# Side-chain edits to a minibinder against a DDE superfamily endonuclease

An arginine flanked by nearby tryptophans marked the binding site on the target, a DDE superfamily endonuclease from Actinomycetes, whose sequence here may represent a single domain. The binder had 90 residues. All structures and effects on binding described below came from prediction, and none from laboratory measurement.

Target sequence: MLAVDVSPWLRPDAPTSADRLFCHVHGRTKDQSQLIPGWPYSFVAALEPGRTSWTAVLDAVRLGPTDDATAVTADQLREVVGRLITAGHWRDGDPTILIVMDAGCDVTRLAFVLADLPVEVLGRIRSDRVLRLAKPPRQPGTNGRPPKHGPEFALDRPATWPEPQHTTITNTSRYGQATAASWDRLHPRLTHRTCWLDHPGELPIIEGTLIRLQVDHLPDDRDPKPVWLWTSAINATAADIDRAWQAFLRRFDLDHTFRLFKQTLGWTRPKIRTPQAADRWTWLIITVHT

Starting binder sequence: SLESLLRALERLMKEIEKGEKNLPEKIKKFLKKLSEYFSDDSYYAFFWQFFYQRIMDKKNLFEDFDYEDLKYFLKLLKKKIKKRLEREKR

Predicted complex (target, then binder):
């Protein structure tokens, strides 16, 4: 299982440092979120199977002011997965490689871009998103073109939600009771804008499964608001859904690694002037962690 | 052996305190020996391939680091090697 997340090297007091971005620094509530100058790093890590919280950091790339963060992440993942296959860590007949991410990445775009690889993506999506249900079956005797999209599914409007296909309740050791509801074959309504502006021909229908997850509590007194997840898997069973949200919660192991980097290893301690030197230092810290 | 790597690291740290020349090259040589020690472990072999591609072959690997940064890095690395050596001795 791979995890992707961003951790910033904050540089508020280094006005001569090149290529800084404003980084989101989240508090325990959304009112504590700040924008601070720094160097955001996109990390790719392997999460150890089983009960260990150990993470293997496989890549770190700085996000520059002109970068498309989702495109950078796609390039990282393609290189990491390609090297894993070449090294014999994945072979034909093995299960697909699960990749988990937070809302900072466009998970549906990643599903499309990485569709040629033996991967499944699973990511958090923002609660203000509107997805579309699958178009209805063609009705006998109707004329004209059938619609390309079904009804809206607005994550913030429960009146738009059909009956979930699966609902599960699981008692967890770390998070209390977990309740998961799932809806199959949802997709974004794409337009010829932004990253899709130059897409040739018809825009794709990128189908996946939507999951609403509610847990009793989260680590570090975080607010256990409902979390919306989207996965590129379709026709998922209740067991597949339970594996998916449990895999997403393993992403907190990467947050622990980022705290270790900053607090124990002093990742962001040096007053390094150039972004290129910061890249080299980041890899030296990864070397110590390894 | 891990003990010989620790001794080599301790010698390198003493050279830094004395202000020896060619410290970047000596640190690169040590990191190469470290990677060879772990070459049979599939995760470490995979990691070092990325490490070499990303940074080790660059001419200016340690450019813009001062002595305190290099000492700090080597101190962290020494602590890590000692901790692993203790686990292997049990």
């Amino acid at each position: 299982m791979l995890a992707v997340d961003v951790s910033p090297w904050l540089r508020p007091d280094a006005p001569t440092s090149a290529d800084r971005l404003f980084c989101h620094v989240h508090g325990r509530t959304k009112d504590q979120s700040q924008l601070i100058p720094g160097w955001p790093y996109s990390f790719v890590a392997a999460l150890e199977p089983g009960r260990t919280s150990w993470t293997a950091v496989l890549d770190a790339v700085r996000l520059g002011p002109t970068d498309d963060a989702t495109a950078v992440t796609a390039d990282q993942l393609r290189e990491v997965v390609g090297r894993l296959i070449t090294a014999g860590h994945w072979r034909d007949g093995d299960p697909t490689i699960l990749i988990v991410m937070d809302a900072g990445c466009d998970v549906t775009r990643l599903a499309f871009v990485l569709a040629d690889l033996p991967v499944e993506v699973l990511g958090r999506i923002r609660s203000d998103r509107v997805l579309r249900l699958a178009k209805p079956p063609r009705q006998p005797g109707t004329n004209g073109r059938p619609p390309k999209h079904g009804p809206e599914f607005a994550l913030d409007r429960p009146a738009t939600w059909p009956e979930p296909q699966h609902t599960t309740i699981t008692n967890t050791s770390r998070y209390g009771q977990a309740t998961a509801a799932s809806w199959d074959r949802l997709h974004p309504r794409l337009t010829h804008r932004t990253c899709w502006l130059d897409h040739p021909g018809e825009l794709p229908i990128i189908e996946g499964t939507l999951i609403r997850l509610q847990v009793d509590h989260l680590p570090d007194d975080r607010d256990p608001k409902p979390v919306w997840l989207w996965t590129s898997a379709i026709n998922a069973t209740a067991a597949d859904i339970d594996r998916a949200w449990q895999a997403f919660l393993r992403r907190f192991d990467l947050d622990h690694t980022f705290r270790l980097f900053k607090q124990t290893l002093g990742w962001t301690r040096p007053k390094i002037r150039t972004p290129q030197a910061a890249d080299r230092w980041t890899w030296l810290i990864i070397t110590v962690h390894t | 052996s891990l003990e010989s790597l620790l001794r080599a690291l301790e010698r390198l740290m003493k050279e830094i305190e004395k202000g020896e020349k060619n410290l970047p090259e000596k640190i690169k040589k040590f990191l190469k020996k470290l990677s060879e020690y772990f070459s049979d472990d599939s995760y470490y072999a995979f990691f070092w391939q990325f490490f070499y591609q990303r940074i080790m072959d660059k001419k200016n690997l340690f450019e813009d680091f001062d002595y305190e940064d290099l000492k700090y890095f080597l101190k962290l690395l020494k602590k890590k090697i000692k901790k692993r050596l203790e686990r292997e001795k049990r």

In the starting model, that arginine, the target's Arg280, met the loop between binder helices 3 and 4. Helix 3 lay against the target's Arg83 and Trp283, and helix 4 against its Leu265, Trp281 and Val288. Each candidate was compared with the parent sequence, the best design up to that point. Edits always refer to the binder.

## Phenylalanine 47 to alanine

With phenylalanine 47 changed to alanine, the binder was predicted to be comparable to the parent sequence. The ring, on helix 3, had rested against the target's Trp283, Ile286, Thr287 and Thr290, whereas alanine only grazed its Val57, Leu58 and Thr290. New contacts from the binder's Tyr43 and Tyr44 may have compensated. The edit was not kept.

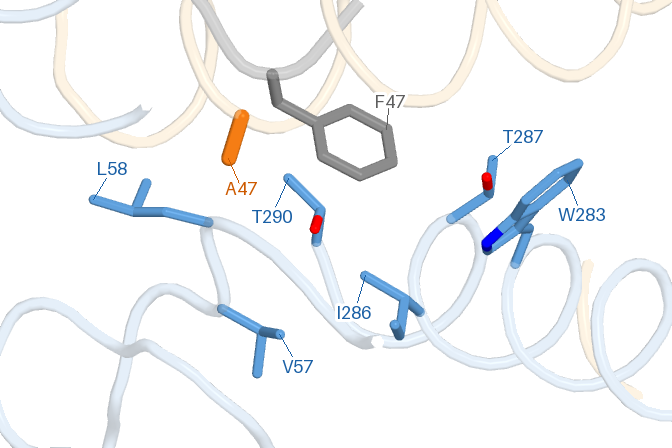
Phenylalanine 47 to alanine, with the old side chain in gray, the new one in orange and target residues, including Trp283, Ile286 and Thr290, in blue. The close-ups each come from a single predicted structure, whose polar contacts are dashed; some don't hold up in repeat predictions, and the text doesn't count them.

## Leucine 6 to tyrosine

Changing leucine 6 to tyrosine was computed to be neutral for binding. Neither side chain at this helix 1 position made lasting contact with the target, and the parent sequence stood.

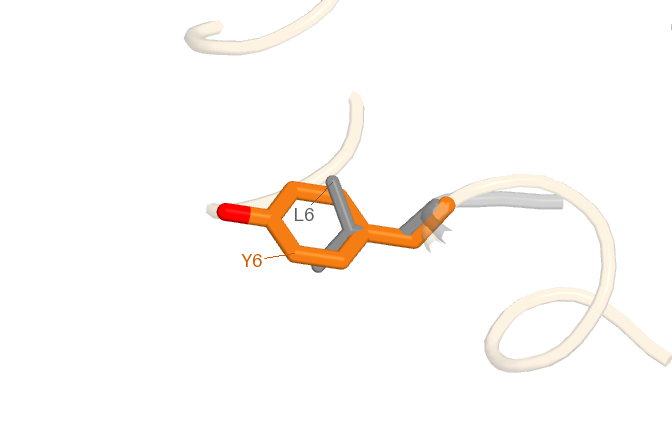
Leucine 6 to tyrosine, with no target residue near enough to draw.

## Arginine 54 to tryptophan and phenylalanine 65 to methionine

According to the model, arginine 54 to tryptophan with phenylalanine 65 to methionine probably impaired recognition of the target. Arg54, on helix 3, had formed salt bridges with the target's Asp59 and Glu79, which tryptophan cannot do. Phe65, in the loop, had nestled among the target's Ile272, Ala277, Arg280, Trp281 and Leu284. The candidate could not be placed reliably on the target and was discarded, with either edit possibly responsible.

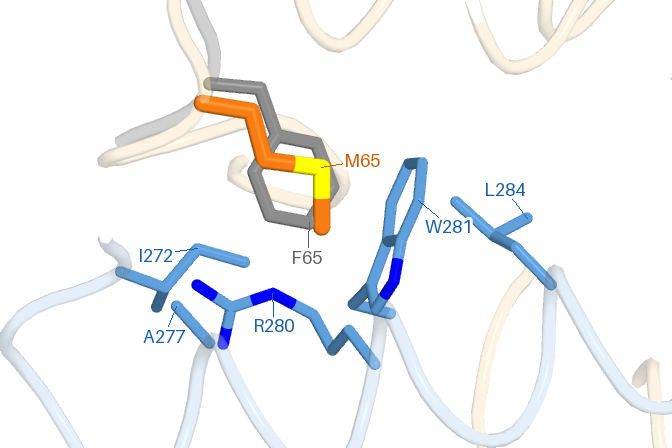
Phenylalanine 65 to methionine, near the target's Ile272, Arg280 and Trp281.

## Phenylalanine 51 to leucine and glutamine 53 to aspartate

Phenylalanine 51 to leucine and glutamine 53 to aspartate, both on helix 3, together made no predicted difference. Leu51 touched the target's Thr287 instead of its Trp283 and Leu284. Asp53 exchanged glutamine's hydrogen bonds to the target's Glu79 and Arg83 for a salt bridge with Arg83. Gains and losses may have balanced, and neither edit was retained.

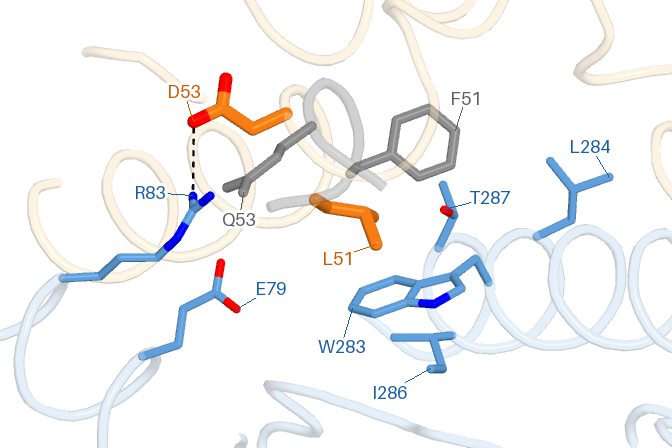
Phenylalanine 51 to leucine and glutamine 53 to aspartate, near the target's Arg83, Trp283 and Thr287.

## Tyrosine 43 to phenylalanine and lysine 80 to arginine

With tyrosine 43 to phenylalanine and lysine 80 to arginine, modelled affinity probably stayed level. On helix 3, Phe43 still met the target's Ala56 but lost its Thr290. On helix 4, Arg80 hydrogen-bonded to the target backbone at Val288 and His289, which lysine had only brushed. The added bonds brought no evident net gain, and the parent sequence remained.

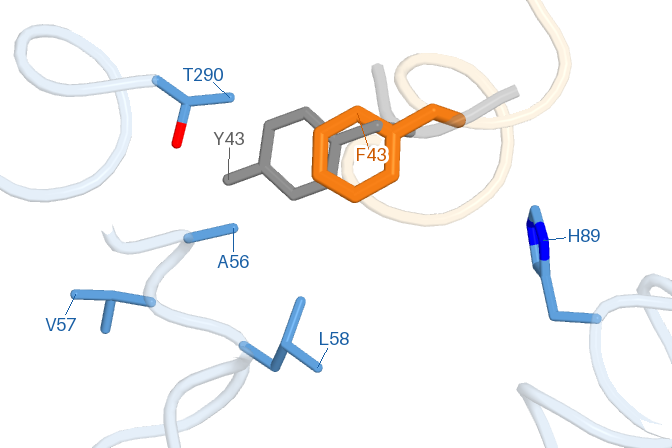
Tyrosine 43 to phenylalanine, near the target's Ala56 and Thr290.

## Aspartate 40 to lysine and tyrosine 72 to tryptophan

Aspartate 40 to lysine with tyrosine 72 to tryptophan improved predicted affinity. Position 40, on helix 2, stayed clear of the target. Trp72, on helix 4, preserved tyrosine's hydrogen bond to the backbone of the target's Leu265 and its packing against Leu265, Arg269 and Trp281. The binder's Asp69 newly reached the target's Pro270 and Trp281, and its Leu77 reached Val288. The larger ring may have seated helix 4 more closely, although the charge reversal could also have contributed. This candidate became the parent sequence.

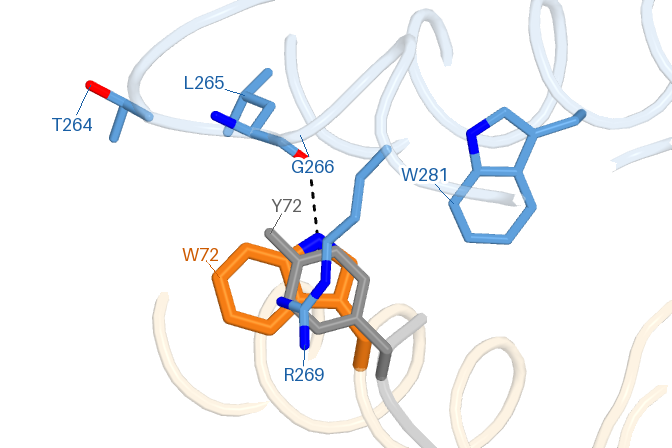
Tyrosine 72 to tryptophan, near the target's Leu265, Arg269 and Trp281.

## Phenylalanine 46 to methionine and phenylalanine 62 to glycine

The binder carrying phenylalanine 46 to methionine and phenylalanine 62 to glycine was predicted to be weaker than the parent sequence. Met46, on helix 3, retained the ring's contacts with the target's Arg83, Leu84 and Ala87. Gly62 lost the target's Leu284, and its loop neighbors Asn60, Leu61 and Glu63 lost their backbone hydrogen bonds to the target's Arg280. Glycine plausibly loosened the loop, though it was not tested alone. Both edits were dropped.

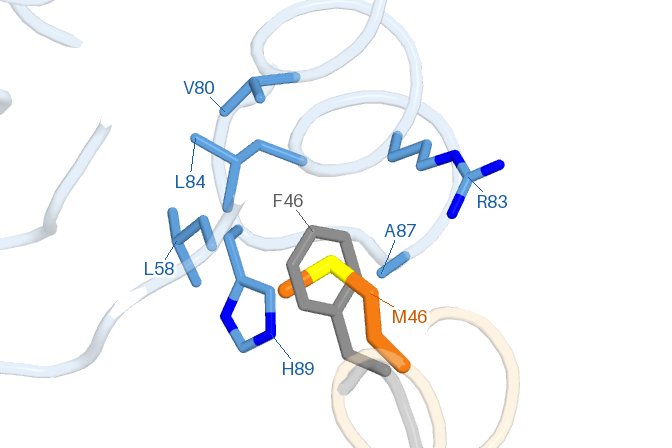
Phenylalanine 46 to methionine, near the target's Arg83, Leu84 and Ala87.

## Serine 35 to methionine

The computed verdict on serine 35 to methionine was neutral. This helix 2 position engaged the target with neither side chain, and the edit was not adopted.

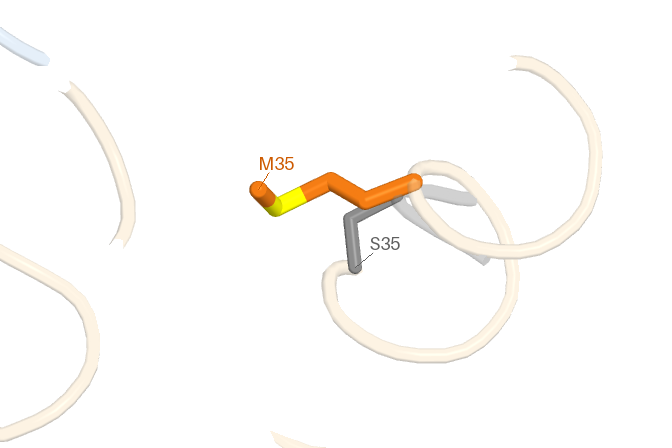
Serine 35 to methionine, with no target residue close enough to appear.

## Leucine 61 to glycine and phenylalanine 65 to histidine

In the model, leucine 61 to glycine with phenylalanine 65 to histidine probably impaired recognition severely. Leu61 had leaned on the target's Arg280 and bonded to it through the backbone, while Phe65 had filled the largely nonpolar hollow beside it. No dependable binding pose emerged. A more flexible loop and a smaller, more polar ring could each have been costly, and the candidate was rejected.

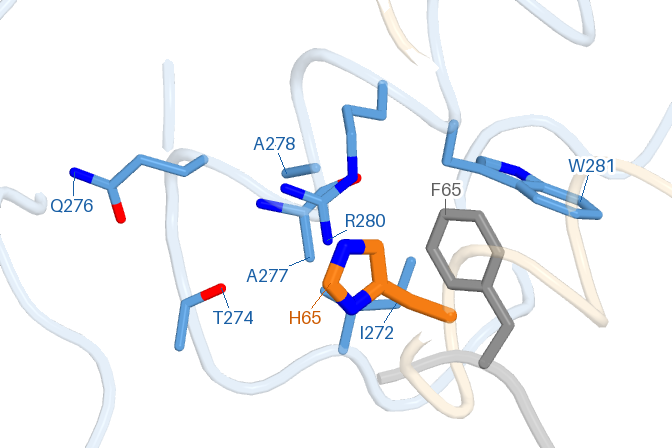
Phenylalanine 65 to histidine, with the variant laid onto the earlier design's pose near the target's Ile272, Arg280 and Trp281.

## Lysine 58 to tyrosine

Lysine 58 to tyrosine was predicted to bind better. Lysine at this loop position had held no stable contact, whereas tyrosine lay against the target's Arg280. An aromatic face suits arginine's flat, charged group, and removing a nearby positive charge may also have helped. The binder's Phe51 additionally reached the target's Ile286 and Thr290, and its Leu61 reached Leu284. This single edit entered the parent sequence.

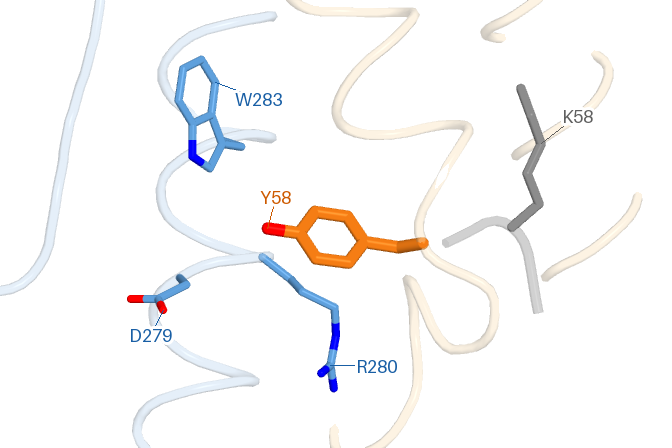
Lysine 58 to tyrosine, near the target's Asp279, Arg280 and Trp283.

## Tyrosine 44 to arginine and phenylalanine 73 to alanine

With tyrosine 44 to arginine and phenylalanine 73 to alanine, expected affinity probably sank far below that of the parent sequence. Tyr44, on helix 3, had by then no persistent target contact, but Phe73, on helix 4, had covered the target's Trp281, Leu284 and Val288. The model found no trustworthy pose. Exposing that hydrophobic patch seemed the likelier cause, although the edits were not separated. Neither was kept.

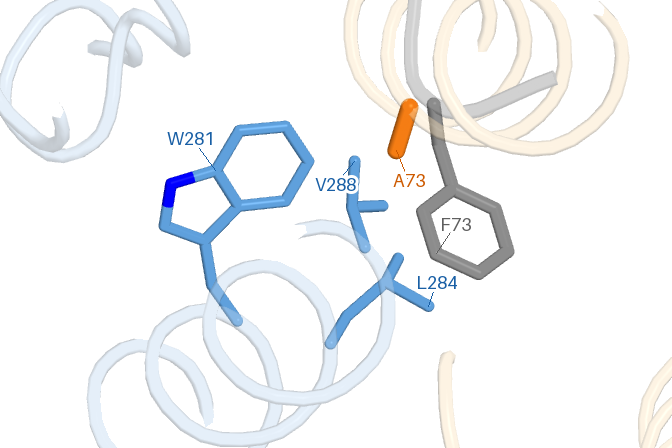
Phenylalanine 73 to alanine, near the target's Trp281, Leu284 and Val288.

## Phenylalanine 51 to lysine and leucine 76 to isoleucine

Phenylalanine 51 to lysine with leucine 76 to isoleucine left predicted affinity about as it was. Lys51 gave up the target's Val57 and Trp283, but still met its Ile286 and Thr290 and hydrogen-bonded to the latter. Ile76, on helix 4, matched leucine's contacts with the target's Leu265 and Val288. New hydrogen bonds, including ones from the binder's Tyr43 and Arg84, may have offset the lost ring. The parent sequence was unchanged.

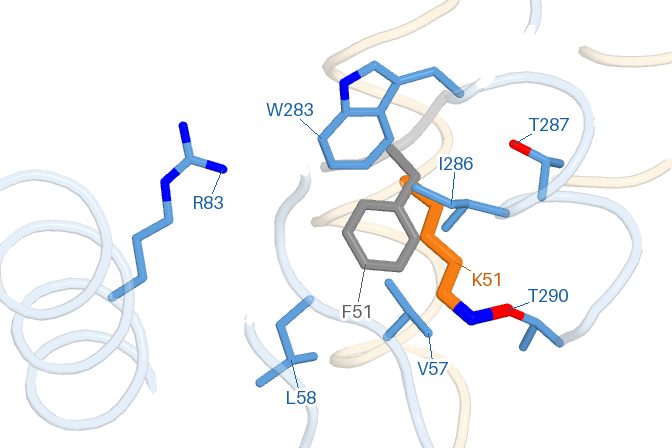
Phenylalanine 51 to lysine, near the target's Trp283, Ile286 and Thr290.

## Leucine 76 to phenylalanine

With leucine 76 changed to phenylalanine, the binder was predicted to be far weaker. Leucine had bridged the target's Leu265 and Val288, whereas the ring met its Thr264 and Leu265. The binder's Leu77 also lost the target's Val288, and its Phe46 lost Arg83. Since isoleucine had been tolerated, the ring was probably too bulky for this space. The edit was discarded.

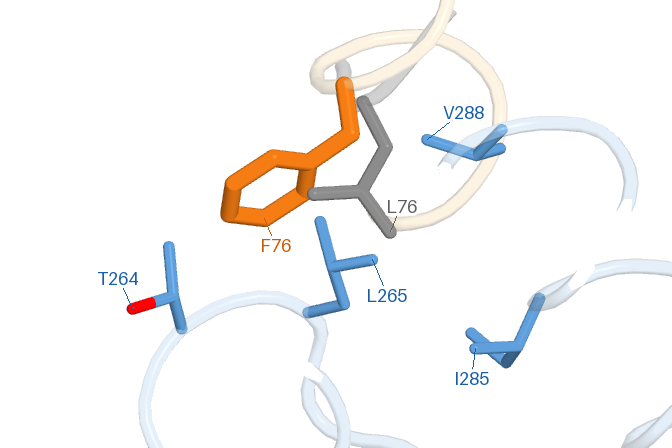
Leucine 76 to phenylalanine, near the target's Thr264, Leu265 and Val288.

## Phenylalanine 38 to tyrosine and phenylalanine 50 to tyrosine

Phenylalanine 38 to tyrosine with phenylalanine 50 to tyrosine was computed to stabilize binding. Position 38, on helix 2, remained outside the interface. Tyr50, on helix 3, kept the ring against the target's Arg83 and Trp283 and added hydrogen bonds to its Asp59 and Glu79. The binder's Tyr43 also bonded to the target's Glu48. A hydroxyl donating to acidic side chains offered a plausible, though unisolated, explanation. Both edits were carried forward.

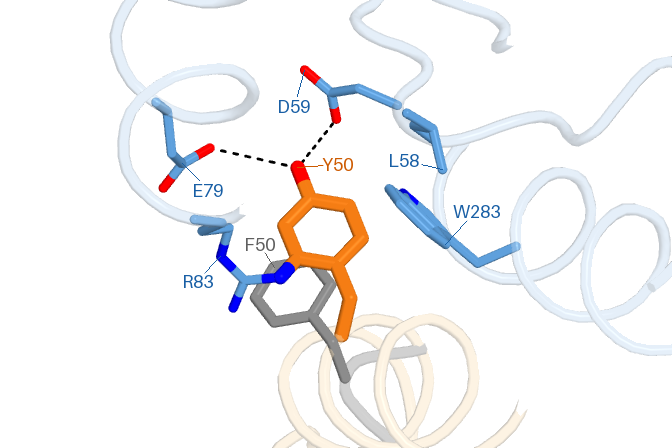
Phenylalanine 50 to tyrosine, near the target's Asp59, Glu79, Arg83 and Trp283.

## Tyrosine 50 to phenylalanine and arginine 54 to glycine

By the model's account, tyrosine 50 to phenylalanine with arginine 54 to glycine probably impaired recognition. Phe50 touched only the target's Arg83, and Gly54 lost both the salt bridge to the target's Asp59 and the contact with its Trp283. The acidic patch thus lost its polar partners, and glycine may also have destabilized helix 3. The candidate was set aside.

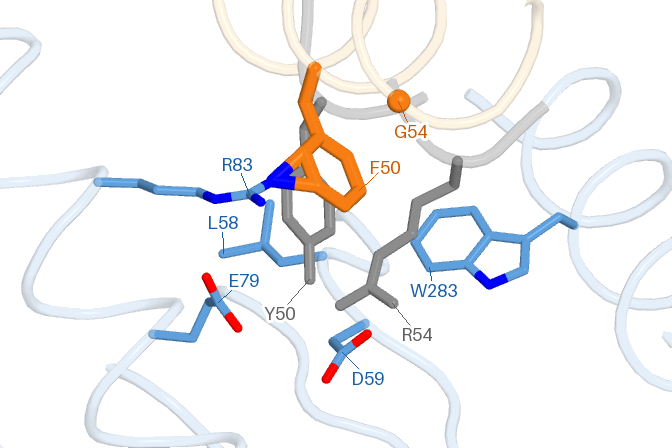
Tyrosine 50 to phenylalanine and arginine 54 to glycine, near the target's Asp59, Glu79 and Trp283.

## Phenylalanine 51 to leucine and leucine 61 to valine

Phenylalanine 51 to leucine with leucine 61 to valine was predicted to bind worse. Leu51 preserved the ring's contacts with the target's Trp283, Ile286 and Thr290. Val61 kept its backbone hydrogen bond to the target's Arg280, but its shorter side chain no longer lay against Arg280 or Leu284. Leu51 had been tolerated in an earlier pairing, which pointed to valine without proving it responsible. Neither edit was retained.

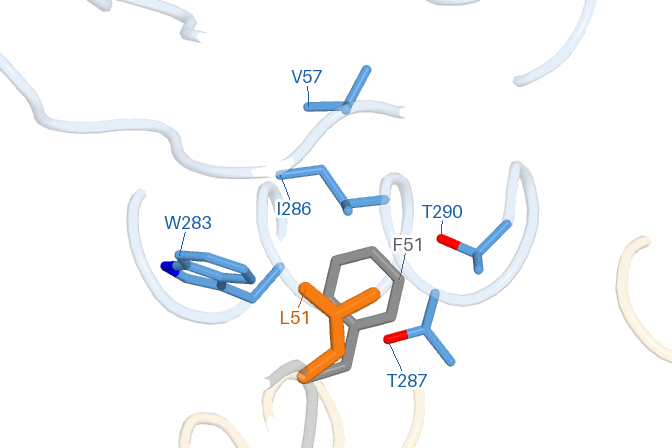
Phenylalanine 51 to leucine, near the target's Trp283, Ile286 and Thr290.

## Aspartate 69 to methionine and leucine 77 to tyrosine

With aspartate 69 to methionine and leucine 77 to tyrosine, both on helix 4, computed affinity probably remained level. Met69 added the target's Ile272 to existing contacts with its Pro270 and Trp281, and Tyr77 stayed on the target's Val288 while hydrogen-bonding to its Thr287. However, the binder's Phe65 lost the target's Ile272, and its Trp72 lost Arg269. These changes may have cancelled, and the parent sequence stood.

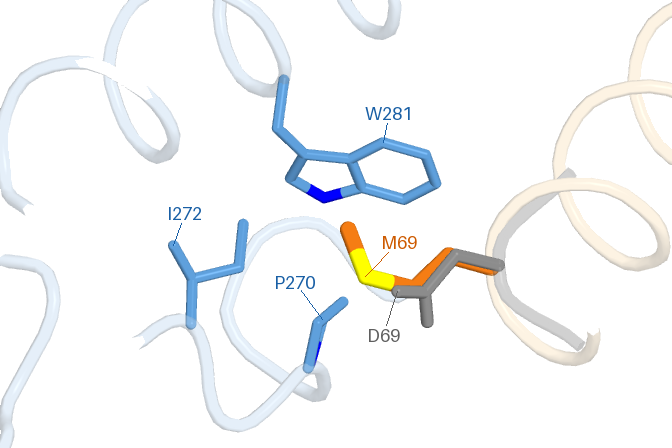
Aspartate 69 to methionine, near the target's Pro270, Ile272 and Trp281.

## The resulting design and the demands of the site

The best design carried Tyr38, Lys40, Tyr50, Tyr58 and Trp72. It was predicted to bind far better than the starting design, through a confidently modelled interface.

Final binder sequence: SLESLLRALERLMKEIEKGEKNLPEKIKKFLKKLSEYYSKDSYYAFFWQYFYQRIMDYKNLFEDFDYEDLKWFLKLLKKKIKKRLEREKR

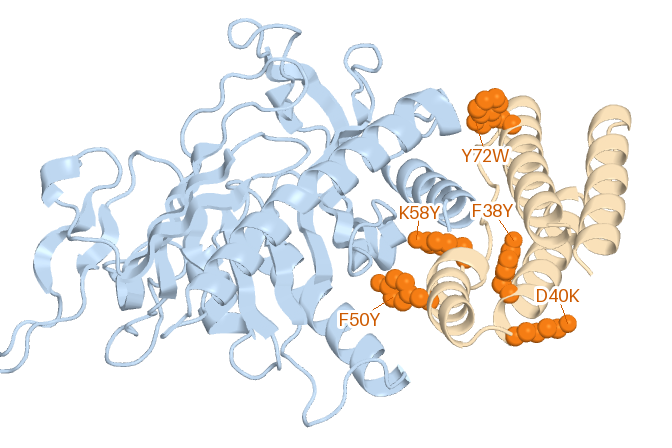
The final complex, with the target in pale blue, the binder in pale orange and side chains differing from the start as orange spheres.

The predictions favored a binder loop wrapped around the target's Arg280, with backbone hydrogen bonds from positions 60, 61 and 63, a salt bridge from Asp64 and an aromatic ring at 58. They favored large hydrophobic side chains at binder positions 61, 62, 65 and 73, covering the target surface around Trp281 and Leu284. Near the target's Leu265, the preferred binder had tryptophan at 72 and leucine or isoleucine at 76. The target's acidic Asp59 and Glu79 were best served by hydrogen-bond donors, the binder's Tyr50 and Arg54.

Binder positions 47 and 51 tolerated substitution despite touching the target, and added contacts did not always improve predicted binding. The predictions argued most directly against phenylalanine at 76. From paired edits, they also argued against glycine at 61 or 62, shortening Leu61, replacing the rings at 65 or 73, and removing the charge at 54.